This site on a DUF3303 domain-containing protein posed a mixed chemical problem. Spread over helix, loop and strand, it set aromatic rings among charged side chains and exposed backbone, so a nanobody had to cover nonpolar surface while finding partners for the polar groups it took out of water.

Target sequence: MLFMVIEHFRGGNPLPVYNRFRSQGRLAPEGLTYVSSWVSEDLTTCYQVMETKERKLLDEWIANWNDVVDFEVVPVITSAEASSKVFRNGSE

Starting nanobody: EVQLVESGGGLVQPGRSLTLSCAASGFIDDYDYIGWYRQAPGKQRELVAAIFRGGTDYADSVKGRFTISRDNAKNSIYLQMNSLRPEDTALYYCAALSFFKPRDYWGQGTQVTVSS

Residues are numbered sequentially along each chain, without an antibody numbering scheme. Nothing was measured at the bench: all structures and effects on binding were computed.

## Leu97 in CDR3

Changing the binder's leucine 97 to phenylalanine was predicted to be deleterious. Leu97 had rested against target Phe21 and Gly25, whereas the mutant could not be placed reliably. A rigid ring may have been too bulky there, and the starting design remained the running best.

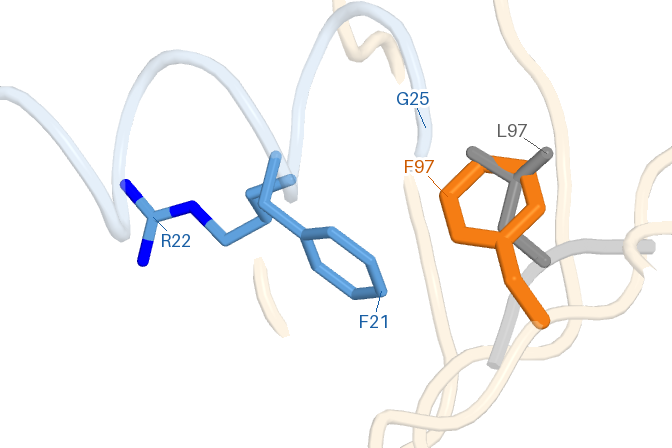
Leucine 97 to phenylalanine, with the old side chain gray, the new one orange, and target Phe21, Arg22 and Gly25 blue. In every panel, a dashed line is a polar contact in that particular model; only those that persist from model to model count as bonds in the text.

## Tyr33 in CDR1

The mutant taking tyrosine 33 to glutamine ranked worse than the start. The ring had lain against target Arg22, and without it no dependable binding mode emerged. A flexible amide probably offered the arginine less surface to lean on.

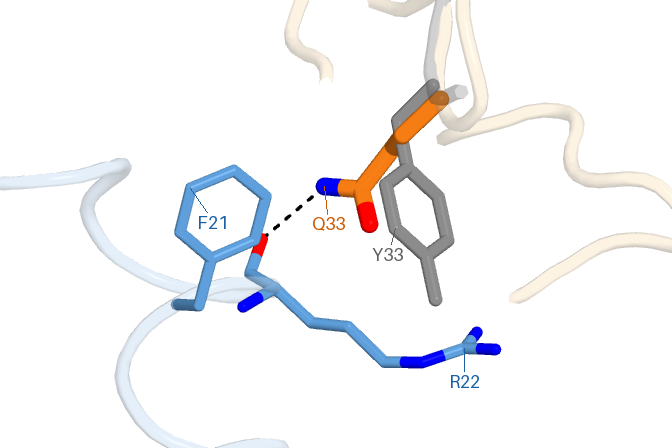
Tyrosine 33 to glutamine, beside target Phe21 and Arg22.

## Phe100 in CDR3

Phenylalanine 100 to aspartate ranked better, and this mutant became the running best. Both side chains only grazed target Arg26 and Tyr34, so direct contacts did not explain the gain. Trading a poorly buried ring for a negative charge near an arginine may have helped.

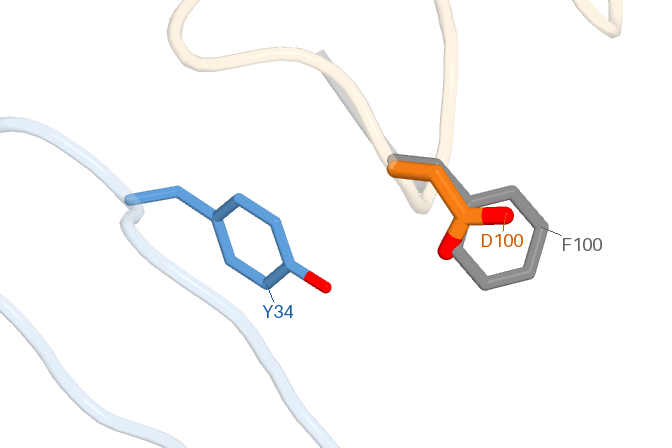
Phenylalanine 100 to aspartate, near target Tyr34.

## Asp104 in CDR3

Aspartate 104 to glutamine was predicted to be strongly deleterious and was dropped. Asp104 had sat against target Gly25 and hydrogen-bonded to the backbone of Arg26; the mutant had no credible placement. A short carboxylate accepts hydrogen bonds well from backbone amides, and the longer, neutral glutamine plausibly missed that geometry.

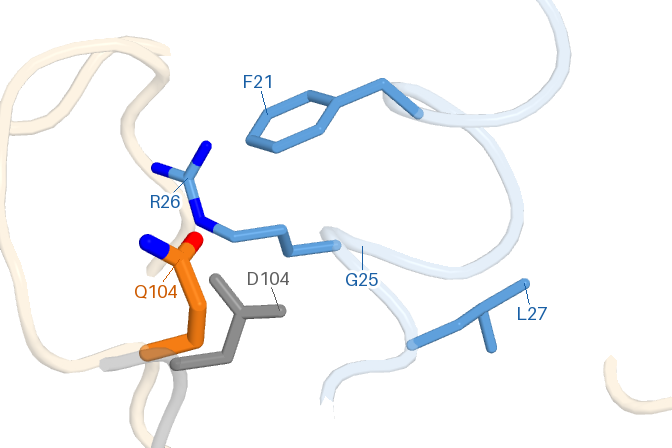
Aspartate 104 to glutamine, with target Phe21, Gly25, Arg26 and Leu27.

## Asp57 in CDR2

With a change of aspartate 57 to tyrosine, the design ranked worse than the running best. A salt bridge to target Arg22 gave way to a glancing contact, suggesting that the charge mattered. Elsewhere, the main-chain hydrogen bond between binder Pro102 and target Tyr34 disappeared.

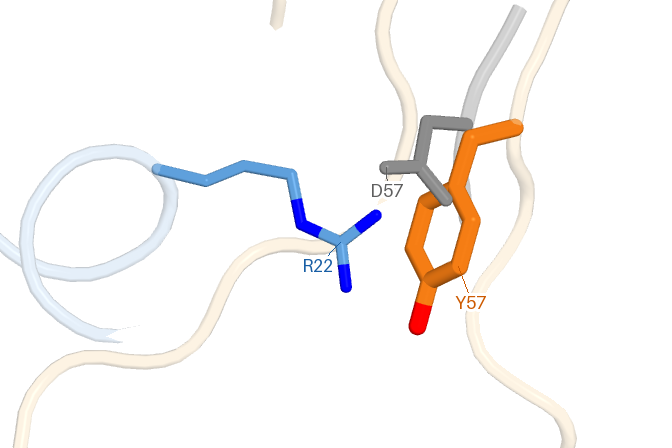
Aspartate 57 to tyrosine, next to target Arg22.

## Ser98 in CDR3

Serine 98 to valine ranked far worse, so serine stayed. Ser98 had hydrogen-bonded to target Arg26 through its backbone, but the mutant's position on the target was uncertain. Valine has the same backbone groups, so its branched side chain may have crowded or reshaped the loop.

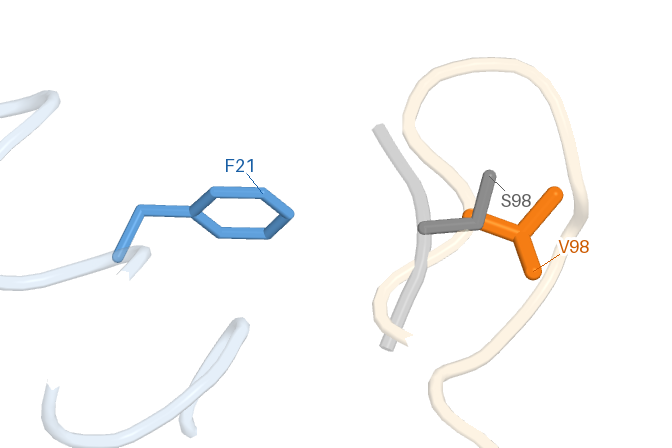
Serine 98 to valine, near target Phe21.

## Tyr33 revisited

A deleterious effect was predicted for tyrosine 33 to valine. In the running best the ring covered target Phe21 and Arg22, while valine scarcely reached Arg22, and binder Pro102 lost its backbone bond to target Tyr34. Together with the glutamine result, this suggested a need for the ring's reach and flat face.

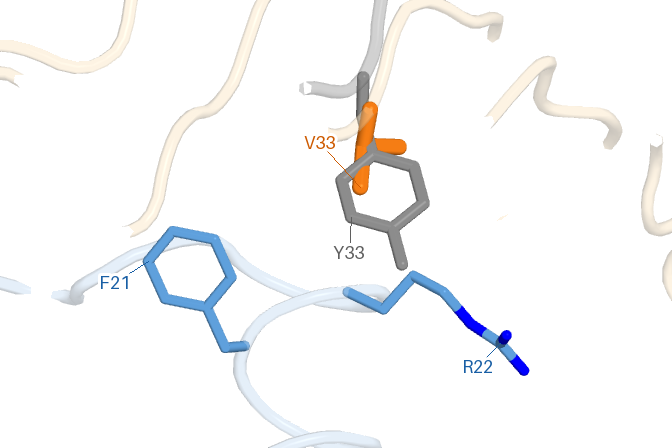
Tyrosine 33 to valine, with target Phe21 and Arg22.

## A ring at position 98

The serine 98 to tyrosine mutant ranked far worse than the running best. Where serine had supplied a backbone bond to target Arg26, there was now no trustworthy complex to inspect. As with valine, lack of room was a reasonable guess.

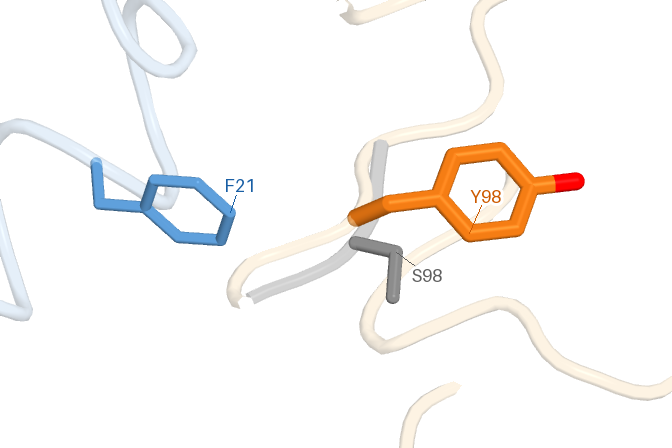
Serine 98 to tyrosine, beside target Phe21.

## A ring at position 100

Changing aspartate 100 to tyrosine was predicted to be deleterious, and Asp100 was retained. Either residue only brushed target Arg26 and Tyr34, leaving the contacts uninformative. Aspartate had now outranked two aromatic residues, consistent with a preference for something small or negatively charged.

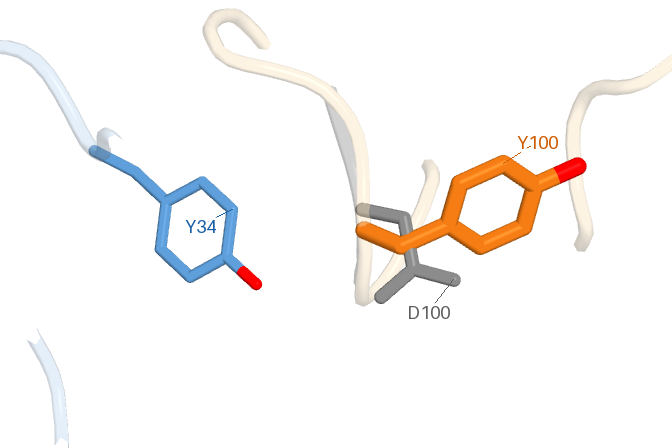
Aspartate 100 to tyrosine, near target Tyr34.

## Leucine at position 98

Serine 98 to leucine was predicted to be strongly deleterious. The arrangement in which Ser98 bonded to target Arg26 gave way to an unresolved binding mode. Three larger side chains of different shapes had behaved alike, which pointed to a steric limit.

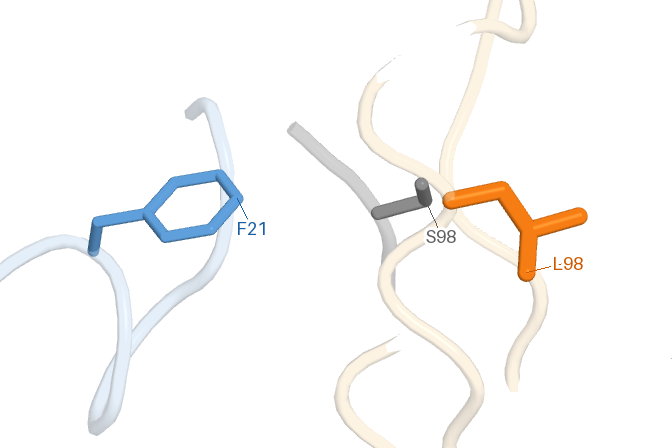
Serine 98 to leucine, with target Phe21.

## Phe99 in CDR3

Phenylalanine 99 to tyrosine was predicted to be neutral, and the running best kept Phe99. Tyrosine preserved the packing against target Tyr18 and Phe21 and the backbone bond to Arg26. Its backbone no longer bonded to target Tyr34, and binder Tyr37 lost its bond to the Arg22 backbone. The shared ring apparently mattered more than those bonds.

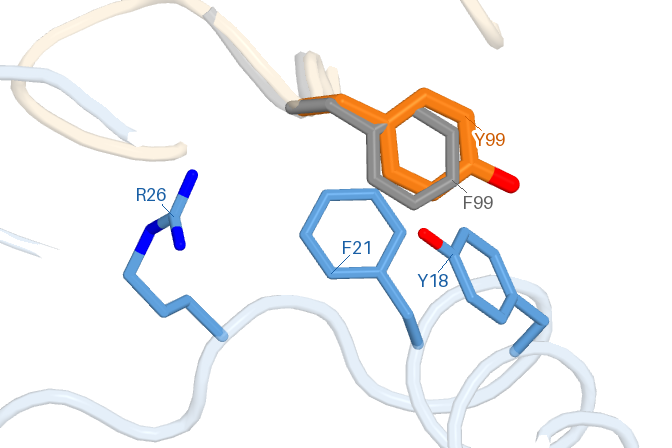
Phenylalanine 99 to tyrosine, among target Tyr18, Phe21 and Arg26.

## Ser98 and Pro102

Two CDR3 changes came together, serine 98 to glycine and proline 102 to arginine. The mutant ranked far better and became the running best.

Gly98 kept the backbone bond to target Arg26. Arg102 kept proline's main-chain bond with target Tyr34 and added a hydrogen bond to Thr33 and a salt bridge to Glu51, while binder Asp100 gained a hydrogen bond to Tyr34. The long, cationic side chain seemed well suited to these polar strands, and glycine may have eased a tight loop, but neither change was tested alone.

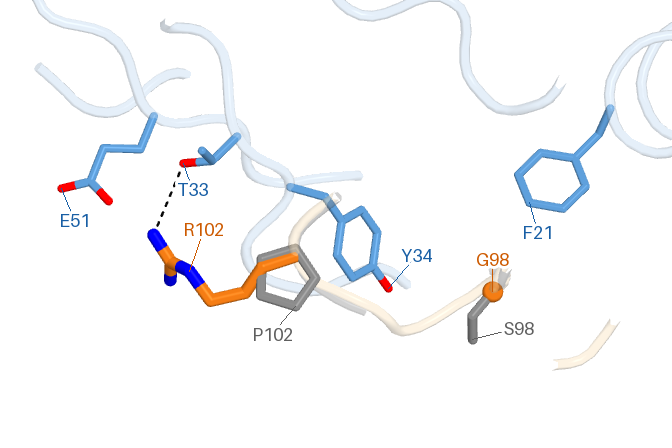
Serine 98 to glycine and proline 102 to arginine, with target Phe21, Thr33, Tyr34 and Glu51.

## Lys101 in CDR3

Lysine 101 to tyrosine ranked far worse and was not kept. The lysine had made only marginal contact with target Arg26 and Tyr34, yet the mutant could not be positioned with any certainty. Those contacts did not account for so large an effect; loop conformation or charge may have been involved.

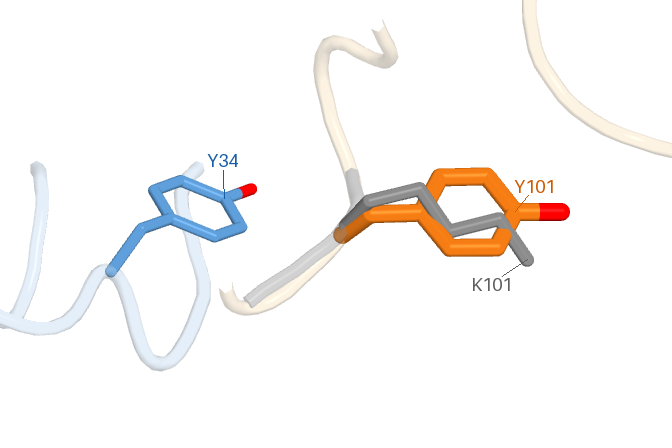
Lysine 101 to tyrosine, near target Tyr34.

## Tyr58 and Phe99

Combining tyrosine 58 to arginine with phenylalanine 99 to glycine was predicted to be strongly deleterious. Tyr58, in CDR2, had hardly met target Arg22, whereas Phe99 had pressed against Tyr18 and Phe21 and bonded through its backbone to Arg26. No convincing complex remained. Losing the Phe99 ring was the likelier cause, although a new positive charge near Arg22 could also have contributed.

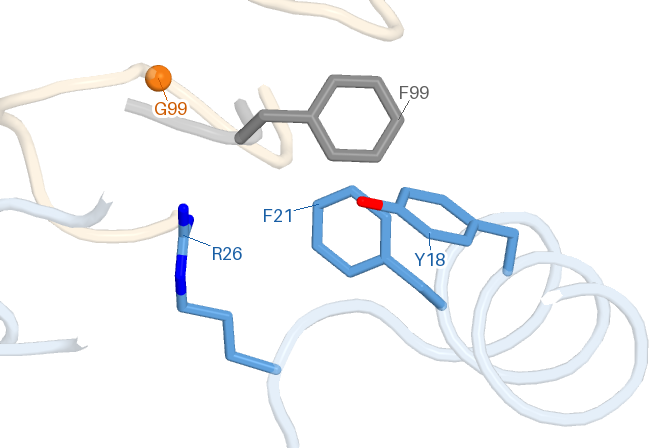
Phenylalanine 99 to glycine, with target Tyr18, Phe21 and Arg26.

## Asp100 and Arg102

The mutant pairing aspartate 100 to glycine with arginine 102 to proline ranked worse than the running best. Gly100 lacked the hydrogen bond to target Tyr34, and Pro102 held the main-chain bond to Tyr34 but had no links to Thr33 or Glu51. Binder Trp106 also came away from target Gln24. The lost polar contacts probably mattered, though the cost could not be divided between the changes.

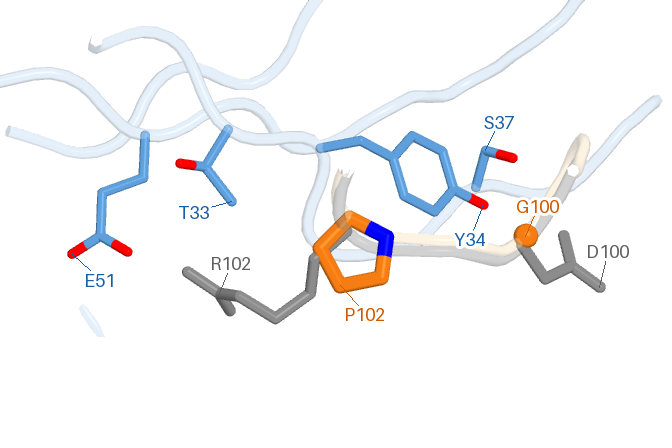
Aspartate 100 to glycine and arginine 102 to proline, with target Thr33, Tyr34, Ser37 and Glu51.

## Thr56 in CDR2

Threonine 56 to proline was predicted to be beneficial and was carried into the running best. Neither residue touched the target consistently, so the contacts offered no explanation. Proline restricts the backbone and might have steadied neighbouring Asp57 for its salt bridge with target Arg22.

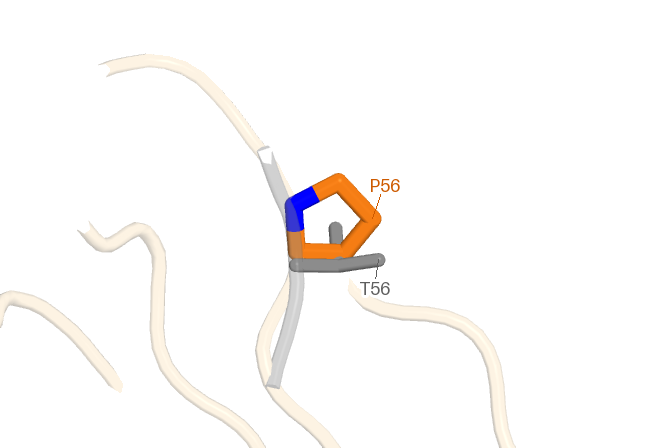
Threonine 56 to proline, with no target residue close enough to be drawn.

## Phe99 and Arg102

Made together, phenylalanine 99 to tyrosine and arginine 102 to tyrosine ranked worse. Tyr99 maintained the contacts with target Tyr18, Phe21 and Arg26. Tyr102 kept the backbone bond with Tyr34 but lost those to Thr33 and Glu51, and binder Trp106 left target Gln24. Since Tyr99 alone had been neutral in an earlier background, removing the arginine was the more probable cause.

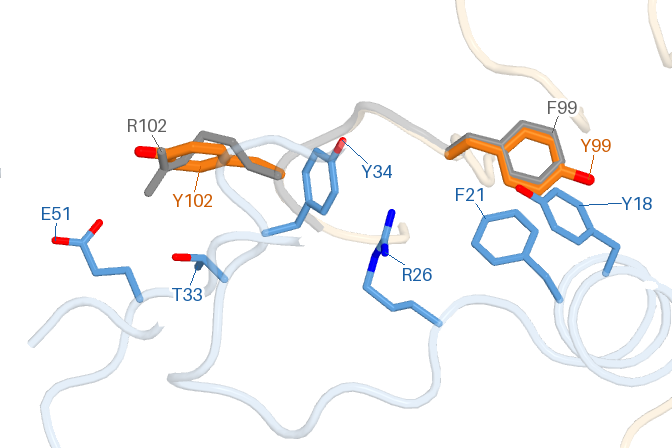
Phenylalanine 99 to tyrosine and arginine 102 to tyrosine, with target Tyr18, Phe21, Arg26, Thr33, Tyr34 and Glu51.

## What the predictions favored

The best design overall carried Pro56, Gly98, Asp100 and Arg102. It ranked far better than the start, and its interface was predicted with confidence.

Final nanobody: EVQLVESGGGLVQPGRSLTLSCAASGFIDDYDYIGWYRQAPGKQRELVAAIFRGGPDYADSVKGRFTISRDNAKNSIYLQMNSLRPEDTALYYCAALGFDKRRDYWGQGTQVTVSS

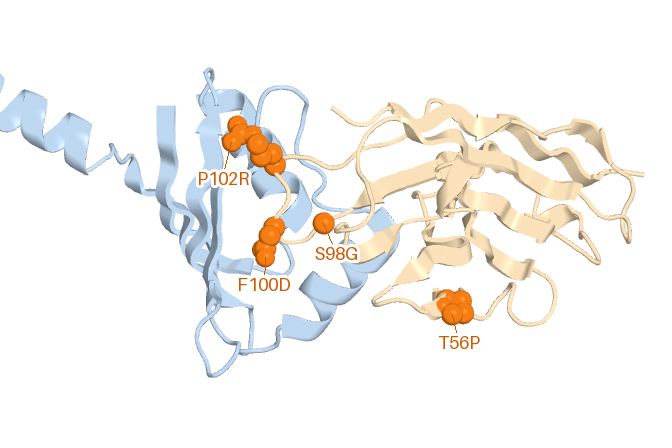
The whole final complex, with the target pale blue, the binder pale orange and side chains that differ from the start as orange spheres.

Against the target's helix, the predictions favored an aromatic ring at binder position 99 on Tyr18 and Phe21, with leucine at 97 beside Phe21 and Gly25. Target Arg22 was best served by tyrosine at 33 and aspartate at 57, supported by framework Tyr37 and Leu47, which were never varied.

Along the target's loop, they favored aspartate at 104 for the Arg26 backbone and a very small residue at 98. Binder Arg103 paired with target Glu30 and Trp106 lay against Gln24, though neither was tested. At the strands, the preferred combination was aspartate at 100 for Tyr34 and arginine at 102 for Thr33 and Glu51. Lysine at 101 and proline at 56 were preferred despite little or no direct contact.

The predictions argued against bulk at 98, against replacing the charged residues at 57, 100, 101, 102 or 104 with the neutral ones tried, and against removing the rings at 33 and probably 99. No aromatic ring placed at a new position improved the ranking: the favored binder kept its rings against the helix and met the surrounding polar groups with charges and hydrogen bonds.